# A helical minibinder against a PadR family transcriptional regulator

The surface covered by the binder combined a helix bearing charged side chains and a tyrosine, strands presenting a tryptophan and an arginine, and a loop containing glycine, leucine and proline. It belonged to a PadR family transcriptional regulator from a Gemmatimonadota bacterium. The 90-residue binder met this surface with its second, third and fourth helices.

Target sequence: MADAYHIGEFEQLVLLASLRLEETAYGIEIRRVLQEEGQRSVSRGALYKTLDRLCDKHMLEWEVSDSTPERGGLPRRRFRVTPDGVTALRRSKQTLARLWDGLEEVLG

Starting binder sequence: QKKKYYEYYEDYEEDDEEEEREELIDEFFEVADILRAYIRKKGGNNALLKKIEEVKRSLLNGDYFTDEDFRNLRITLRIFKSELRKYLAQ

Predicted starting complex, target first:
Amino acid sequence: MADAYHIGEFEQLVLLASLRLEETAYGIEIRRVLQEEGQRSVSRGALYKTLDRLCDKHMLEWEVSDSTPERGGLPRRRFRVTPDGVTALRRSKQTLARLWDGLEEVLG
Amino acid sequence: QKKKYYEYYEDYEEDDEEEEREELIDEFFEVADILRAYIRKKGGNNALLKKIEEVKRSLLNGDYFTDEDFRNLRITLRIFKSELRKYLAQ
């Protein structure tokens, strides 16, 4: 219970990318945003594993998108950050802010 | 003739194959994870769950896939799509 909102660094990045994408937060798009904005290579395995973990924690959810002929009549997952996911991000930001406080001489 | 054969053979095969393989992997994760969610919700079908996790583990390890591995992945994806359609019809 005390760790109900704990998220790791990569989990934070995935949640942030999902929020930036709004109604287009498909897995492919989340990976693209992370690579472009994060300036790093993001493996598909790491992404999909993290998406699963965030869903298990109820910080992320998804719905089946409408099928299209271009996708063989099969849907994709469209992700959305839950209120708990937003809370987790806020807490992480607040914790970092408290620990950064007073360190400006060293860290800028 | 020799120059033309070399350019066609090399460029055509590598570019098309790599794009197709990337799309296959992305599609696999979407189909597999949706299918897994439906199976978990309904219960049972542990053999299919085990197969999903086995194939996902292979992809997650980042190993180079041979041409045969990608052929097998295409077959597996077709099976998973068929199974997913059954769940979606319920």
């Amino acid at each position: 219970m005390a760790d109900a909102y704990h998220i790791g660094e990569f989990e934070q990045l995935v949640l942030l990318a999902s929020l930036r994408l709004e109604e287009t937060a498909y897995g492919i798009e989340i990976r693209r945003v992370l690579q472009e904005e994060g300036q790093r290579s993001v493996s598909r395995g790491a992404l999909y594993k993290t998406l699963d973990r965030l869903c298990d924690k109820h910080m992320l959810e998804w719905e089946v998108s409408d099928s299209t002929p271009e996708r063989g009549g099969l849907p994709r997952r469209r992700f959305r950050v839950t209120p708990d996911g937003v809370t987790a991000l806020r807490r992480s930001k607040q914790t970092l802010a408290r620990l950064w406080d007073g360190l400006e001489e060293v860290l800028g | 003739q020799k120059k033309k054969y070399y350019e066609y053979y090399e460029d055509y095969e590598e570019d098309d194959e790599e794009e197709e393989r990337e799309e296959l992997i992305d599609e696999f994760f979407e189909v597999a994870d949706i299918l897994r969610a439906y199976i978990r919700k309904k219960g049972g079908n542990n053999a299919l769950l085990k197969k999903i996790e086995e194939v996902k583990r292979s992809l997650l390890n980042g190993d180079y896939f041979t041409d045969e591995d990608f052929r097998n992945l295409r077959i597996t994806l077709r099976i998973f799509k068929s199974e997913l359609r059954k769940y979606l019809a319920q």

All structures and binding outcomes described here were predicted by computation, and none was measured. Each design made one replacement in the parent, meaning the best binder up to that point, and was compared with it.

## 1. Tryptophan in place of Val31

The predicted interaction lost strength with tryptophan in place of Val31. In the binder's second helix, valine had only grazed the target's Leu74, whereas tryptophan packed against it. The added contact did not explain the loss, and valine stayed.

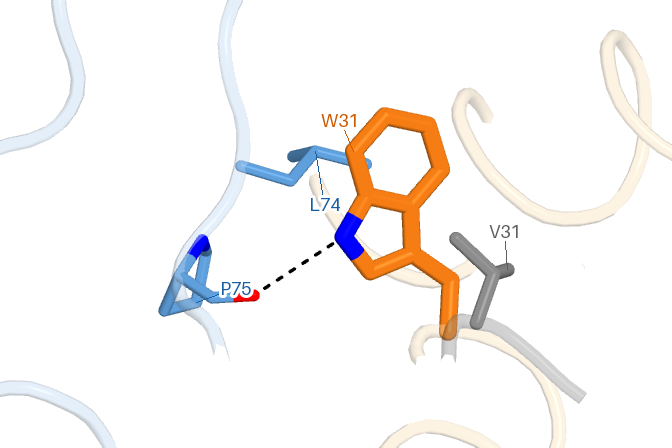
Tryptophan (orange) in place of Val31 (gray), with the target's Leu74 and Pro75 (blue). Here and below, any dashes link polar atoms that lie close in one sampled model; the text follows the consensus of the predictions, so the two can differ.

## 2. Phenylalanine in place of Leu88

Phenylalanine in place of Leu88 left the modelled binder no more or less sticky toward the target. Both side chains rested on the target's Pro75 from the fourth helix, suggesting that leucine already covered the proline adequately. The parent was kept.

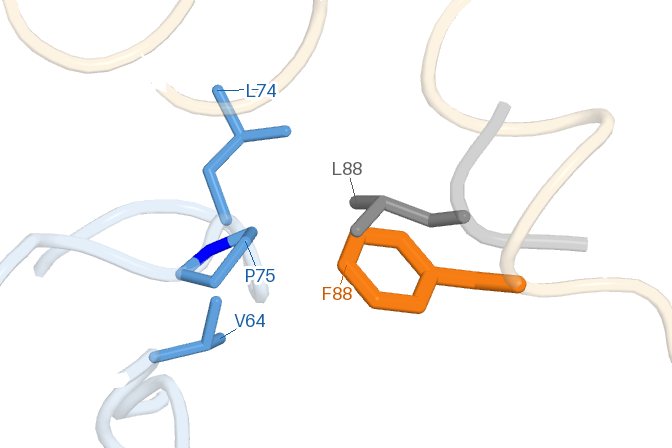
Phenylalanine in place of Leu88, with the target's Val64, Leu74 and Pro75.

## 3. Aspartate in place of Ile25

With aspartate in place of Ile25, predicted binding was worse. Isoleucine, in the second helix, had packed against the target's Arg44, which aspartate scarcely reached. Opposite charges produced no salt bridge here, so nonpolar contact was apparently surrendered without compensation. Isoleucine was retained.

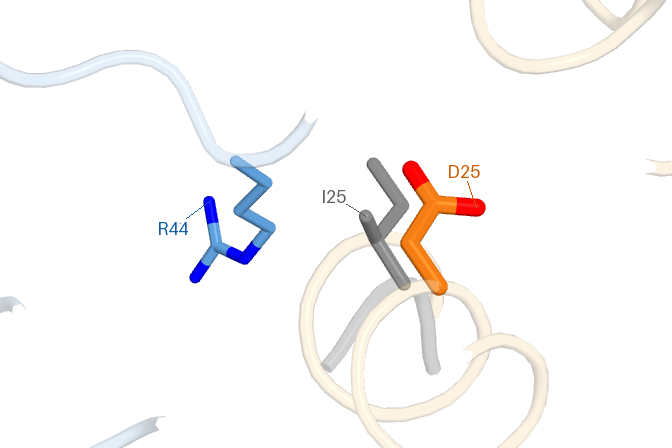
Aspartate in place of Ile25, with the target's Arg44.

## 4. Glutamate in place of Phe29

The computed interaction weakened with glutamate in place of Phe29, and the replacement was dropped. Both second-helix residues lay against the target's Tyr48. A carboxylate, which is costly to withdraw from water, probably made a poorer neighbour for the tyrosine than a phenyl ring did.

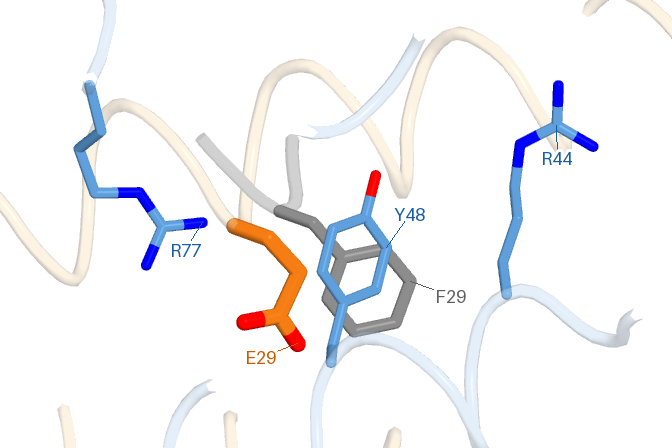
Glutamate in place of Phe29, with the target's Arg44, Tyr48 and Arg77.

## 5. Arginine in place of Glu30

Arginine in place of Glu30 was predicted to make the binder far less sticky, and was discarded. From the second helix, glutamate had packed against the target's Arg77, paired with its charge and hydrogen-bonded to its backbone. The variant could not be placed reliably on the target, so its contacts were unknown. Loss of the acidic partner for Arg77 was a likely cause, perhaps compounded by repulsion.

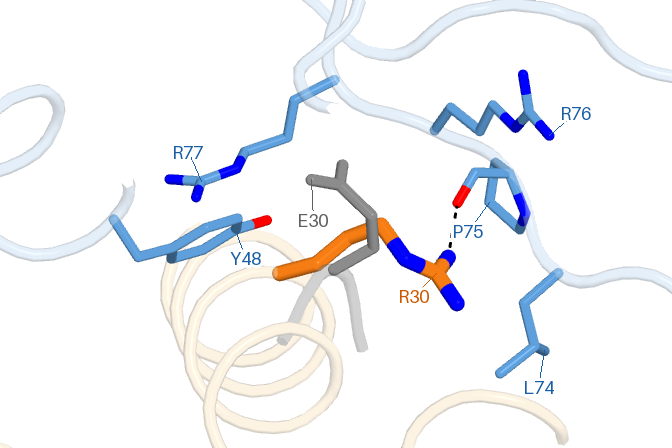
Arginine in place of Glu30, with the target's Tyr48, Leu74, Pro75, Arg76 and Arg77.

## 6. Valine in place of Asp33

Modelled binding was worse with valine in place of Asp33. This second-helix aspartate had formed a salt bridge with the target's Arg77, despite lying near the like charge of its Asp52. Valine kept only the packing against Arg77, and the binder's Ile34 lost contact with the target's Trp62. These losses seemed to outweigh any relief from repulsion, and aspartate remained.

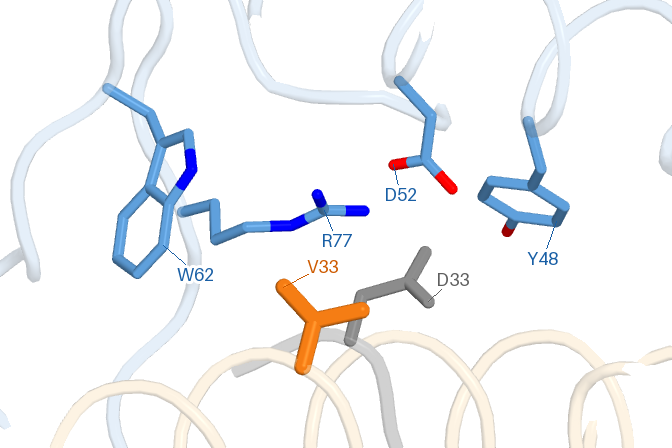
Valine in place of Asp33, with the target's Tyr48, Asp52, Trp62 and Arg77.

## 7. Leucine in place of Phe29

With leucine in place of Phe29, the predicted interaction kept roughly the strength of the parent, which was retained. Leucine packed against the target's Tyr48 and Arg44, and the binder's Leu60 also reached Arg44. Meanwhile the binder's Ile34 and Arg85 lost their packing against the target's Trp62 and Leu74, respectively. Set beside the glutamate result, this suggested that position 29 needed hydrophobic character more than an aromatic ring.

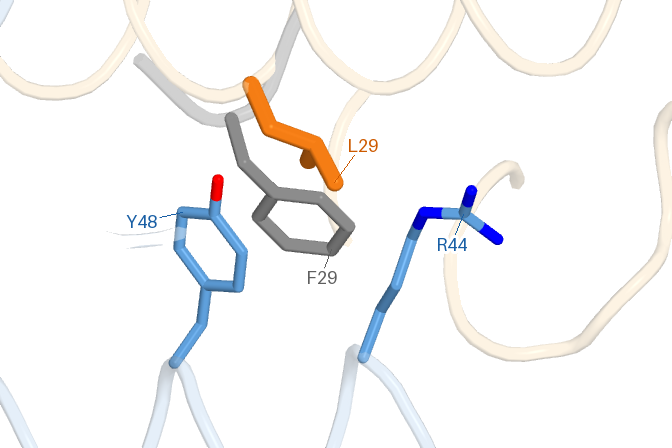
Leucine in place of Phe29, with the target's Arg44 and Tyr48.

## 8. Phenylalanine in place of Arg36

Phenylalanine in place of Arg36 made little difference to computed stickiness and was not carried forward. Arginine had extended from the second helix to pair with the target's Asp52, while phenylalanine found no lasting partner. That salt bridge appeared dispensable.

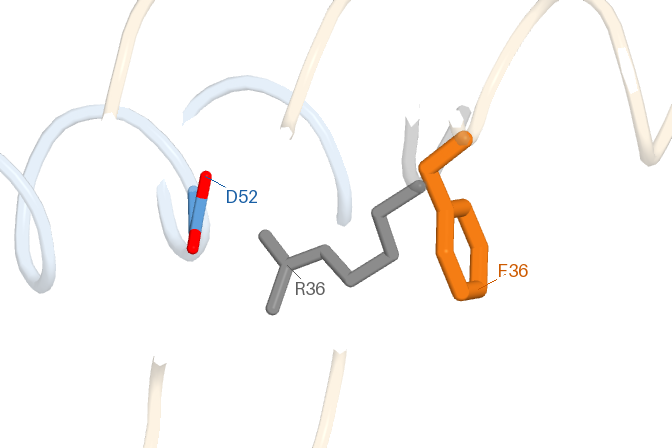
Phenylalanine in place of Arg36, with the target's Asp52.

## 9. Leucine in place of Glu30

With leucine in place of Glu30, predicted binding was far worse, and glutamate stayed. No dependable bound arrangement emerged to compare with glutamate's hold on the target's Arg77. Because leucine is neutral, repulsion could not account for both results at this position. The missing salt bridge and backbone hydrogen bond offered the likelier common explanation.

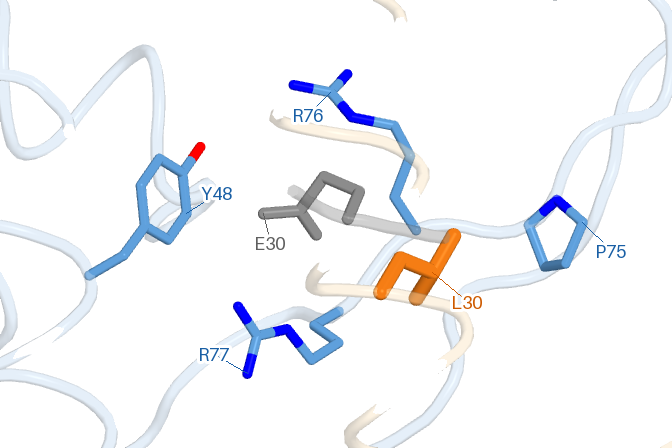
Leucine in place of Glu30, with the target's Tyr48, Pro75, Arg76 and Arg77.

## 10. Valine in place of Leu84

The modelled interaction lost much of its strength with valine in place of Leu84, and the parent stood. Either residue merely brushed the target's Leu74. However, the binder's neighbouring Arg85 lost its packing against Leu74 and its hydrogen bond to the backbone of the target's Gly72. Valine, shorter and less suited to helices, may have unsettled the fourth helix, although the direct contacts did not explain so large a loss.

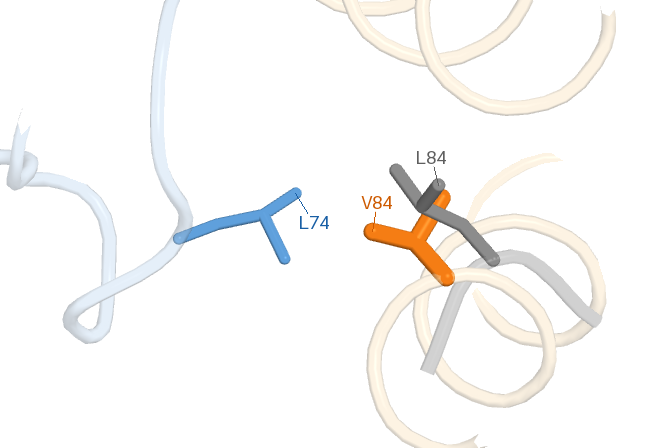
Valine in place of Leu84, with the target's Leu74.

## 11. Glutamine in place of Leu60

Glutamine in place of Leu60 was predicted to render the binder far stickier. Leucine, in the third helix, had rested on the target's Gly45 and Lys49. Glutamine still lay against Lys49 and added hydrogen bonds to the target's Asp52 and Tyr48 backbone, while the binder's Asn61 gained a hydrogen bond to Lys49. An amide, able to donate and accept hydrogen bonds, probably suited this polar stretch better than a hydrocarbon. This design became the parent.

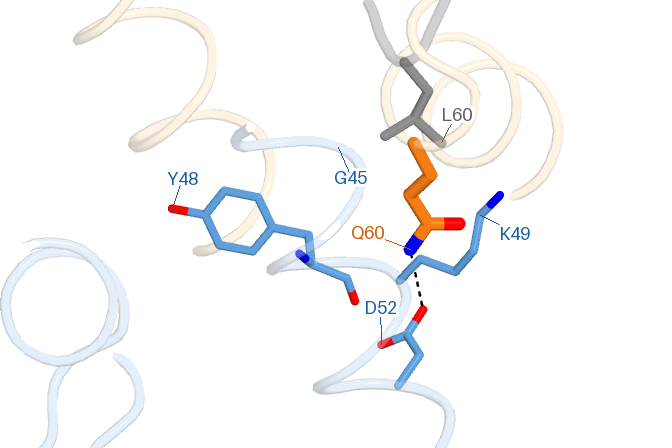
Glutamine in place of Leu60, with the target's Gly45, Tyr48, Lys49 and Asp52.

## 12. Alanine in place of Asp26

Computed binding was better with alanine in place of Asp26. In the parent, this second-helix aspartate had packed and formed a salt bridge with the target's Arg44, and hydrogen-bonded to its Tyr48. Alanine simply packed against both.

The surrounding contacts also shifted. The binder's Glu22 gained hydrogen bonds to the target's Ser43 and Gly45 backbone, and the binder's Glu23 took over the pairing with Arg44. The binder's Glu22 and Ile25 ceased packing against Arg44, and its Arg36 lost the salt bridge to the target's Asp52. The smaller side chain may have let the helix settle more favourably. This design, carrying Ala26 and Gln60, became the parent.

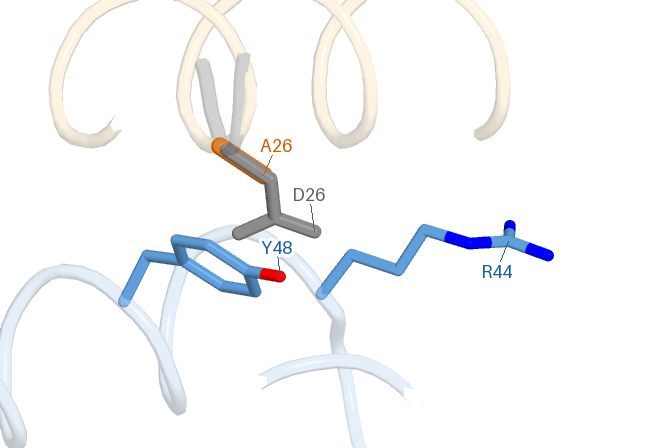
Alanine in place of Asp26, with the target's Arg44 and Tyr48 and the old binder superimposed on the new pose.

## 13. Aspartate in place of Glu27

The predicted interaction held about the same strength with aspartate in place of Glu27, and the parent was kept. The shorter acid, in the second helix, gave up a salt bridge with the target's Arg71 and hardly reached it. The binder's Glu30 gained packing against the target's Tyr48, while the binder's Arg85 lost its hydrogen bond to the target's Gly72. These changes were presumably minor or offsetting.

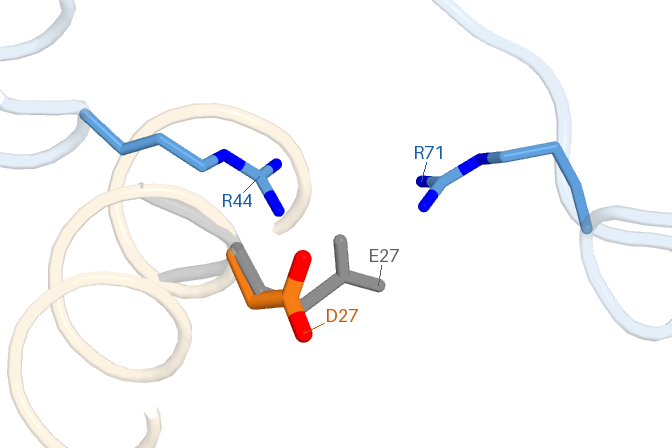
Aspartate in place of Glu27, with the target's Arg44 and Arg71.

## 14. Lysine in place of Gln60

Lysine in place of Gln60 left the modelled binder about as sticky as before. In this parent, glutamine packed against the target's Lys49 and hydrogen-bonded to that residue's backbone and to the target's Asp52 and Arg53. Lysine instead lay against Asp52 and formed salt bridges with it and the target's Asp56. Both offered Asp52 a polar partner, which may have been what the original leucine lacked. Glutamine was retained.

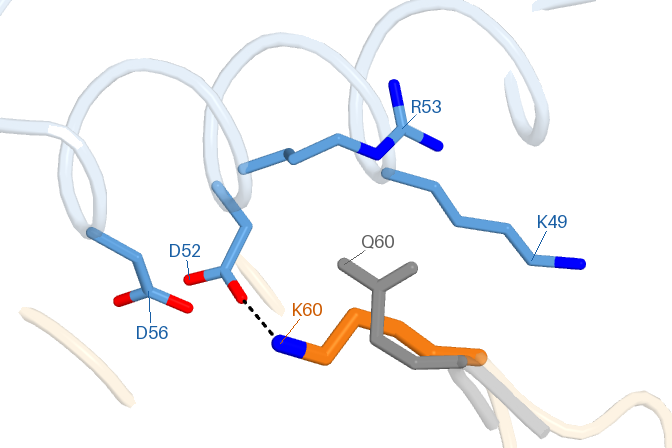
Lysine in place of Gln60, with the target's Lys49, Asp52, Arg53 and Asp56.

## 15. Methionine in place of Ala37

With methionine in place of Ala37, predicted binding was essentially unaffected. Alanine, in the second helix, already touched the target's Trp62, and methionine extended the contact to its Val64. The extra packing may only have repaid the cost of ordering a flexible side chain. Alanine stayed.

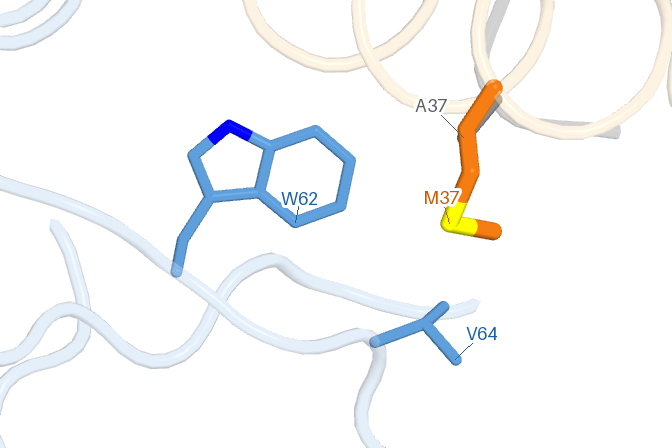
Methionine in place of Ala37, with the target's Trp62 and Val64.

## 16. Leucine in place of Lys56

The computed interaction lost strength with leucine in place of Lys56, and the replacement was set aside. Lysine had reached from the third helix to pair with the target's Asp52, whereas leucine made no persistent contact. The backbone of the binder's Leu59 also lost its hydrogen bond to the target's Lys49. This patch again seemed to favour polar partners from the third helix.

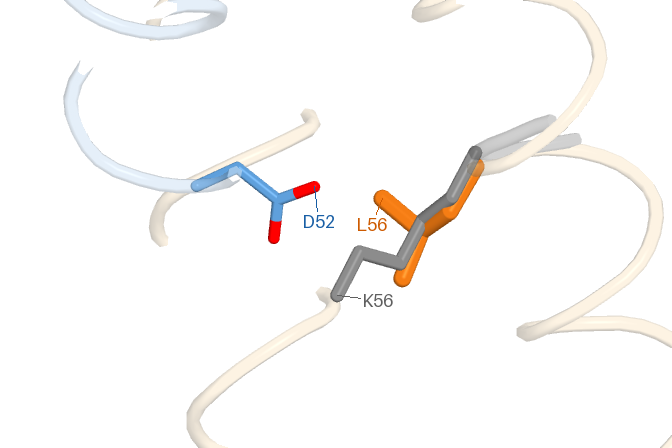
Leucine in place of Lys56, with the target's Asp52.

## 17. Serine in place of Arg85

Serine in place of Arg85 made the binder neither clearly more nor less sticky in the prediction, and was not adopted. From the fourth helix, arginine had engaged the target's Gly72 backbone and Leu74. Serine held neither, and the binder's Glu27 lost its salt bridge with the target's Arg71. This tolerance suggested that the earlier cost of valine at position 84 involved more than the lost Arg85 contacts.

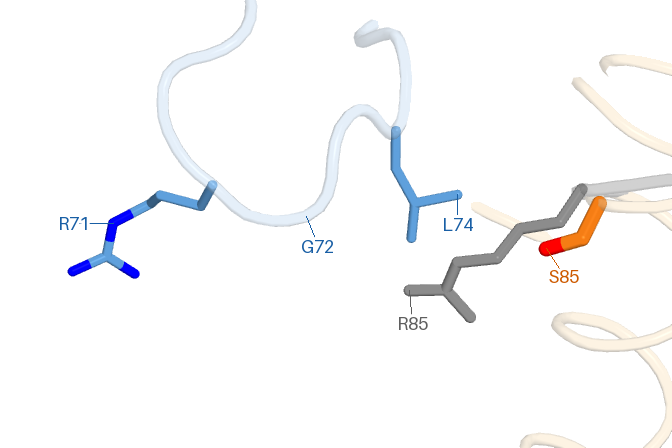
Serine in place of Arg85, with the target's Arg71, Gly72 and Leu74.

## The final binder and the target's preferences

The best binder was design 12, with alanine in place of Asp26 and glutamine in place of Leu60. It was predicted to bind far better than the starting binder, and its interface was modelled with confidence.

Final binder sequence: QKKKYYEYYEDYEEDDEEEEREELIAEFFEVADILRAYIRKKGGNNALLKKIEEVKRSLQNGDYFTDEDFRNLRITLRIFKSELRKYLAQ

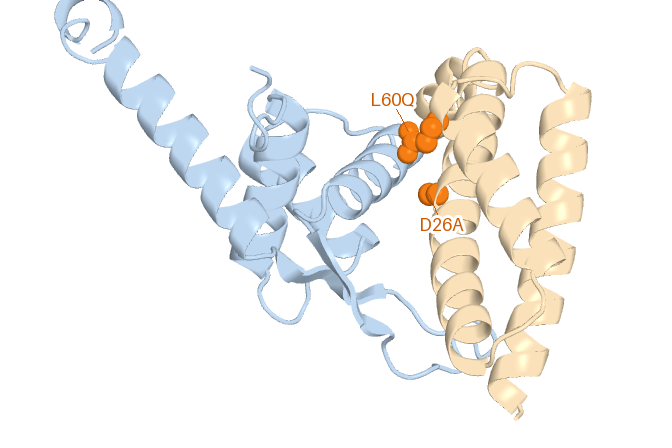
The final complex, with the target in pale blue, the binder in pale orange and the binder's Ala26 and Gln60 as orange spheres.

On the binder's second helix, the predictions favoured acids facing the target's Arg77, above all Glu30 and also Asp33. Beside the target's Arg44, Gly45 and Tyr48 they favoured nonpolar residues: isoleucine at binder position 25, a small alanine at 26, and phenylalanine or leucine at 29. On the third helix, they favoured Lys56 and a long polar residue at 60, glutamine or lysine, directed toward the target's Asp52. On the fourth, they favoured keeping Leu84.

The predictions disfavoured removing the binder's acids at 30 or 33, introducing acids at 25 or 29, and having leucine at 56 or 60, tryptophan at 31 or valine at 84. Larger side chains at 37 and 88 brought no clear gain, and the salt bridges from 27 and 36 and the contacts of Arg85 each appeared expendable.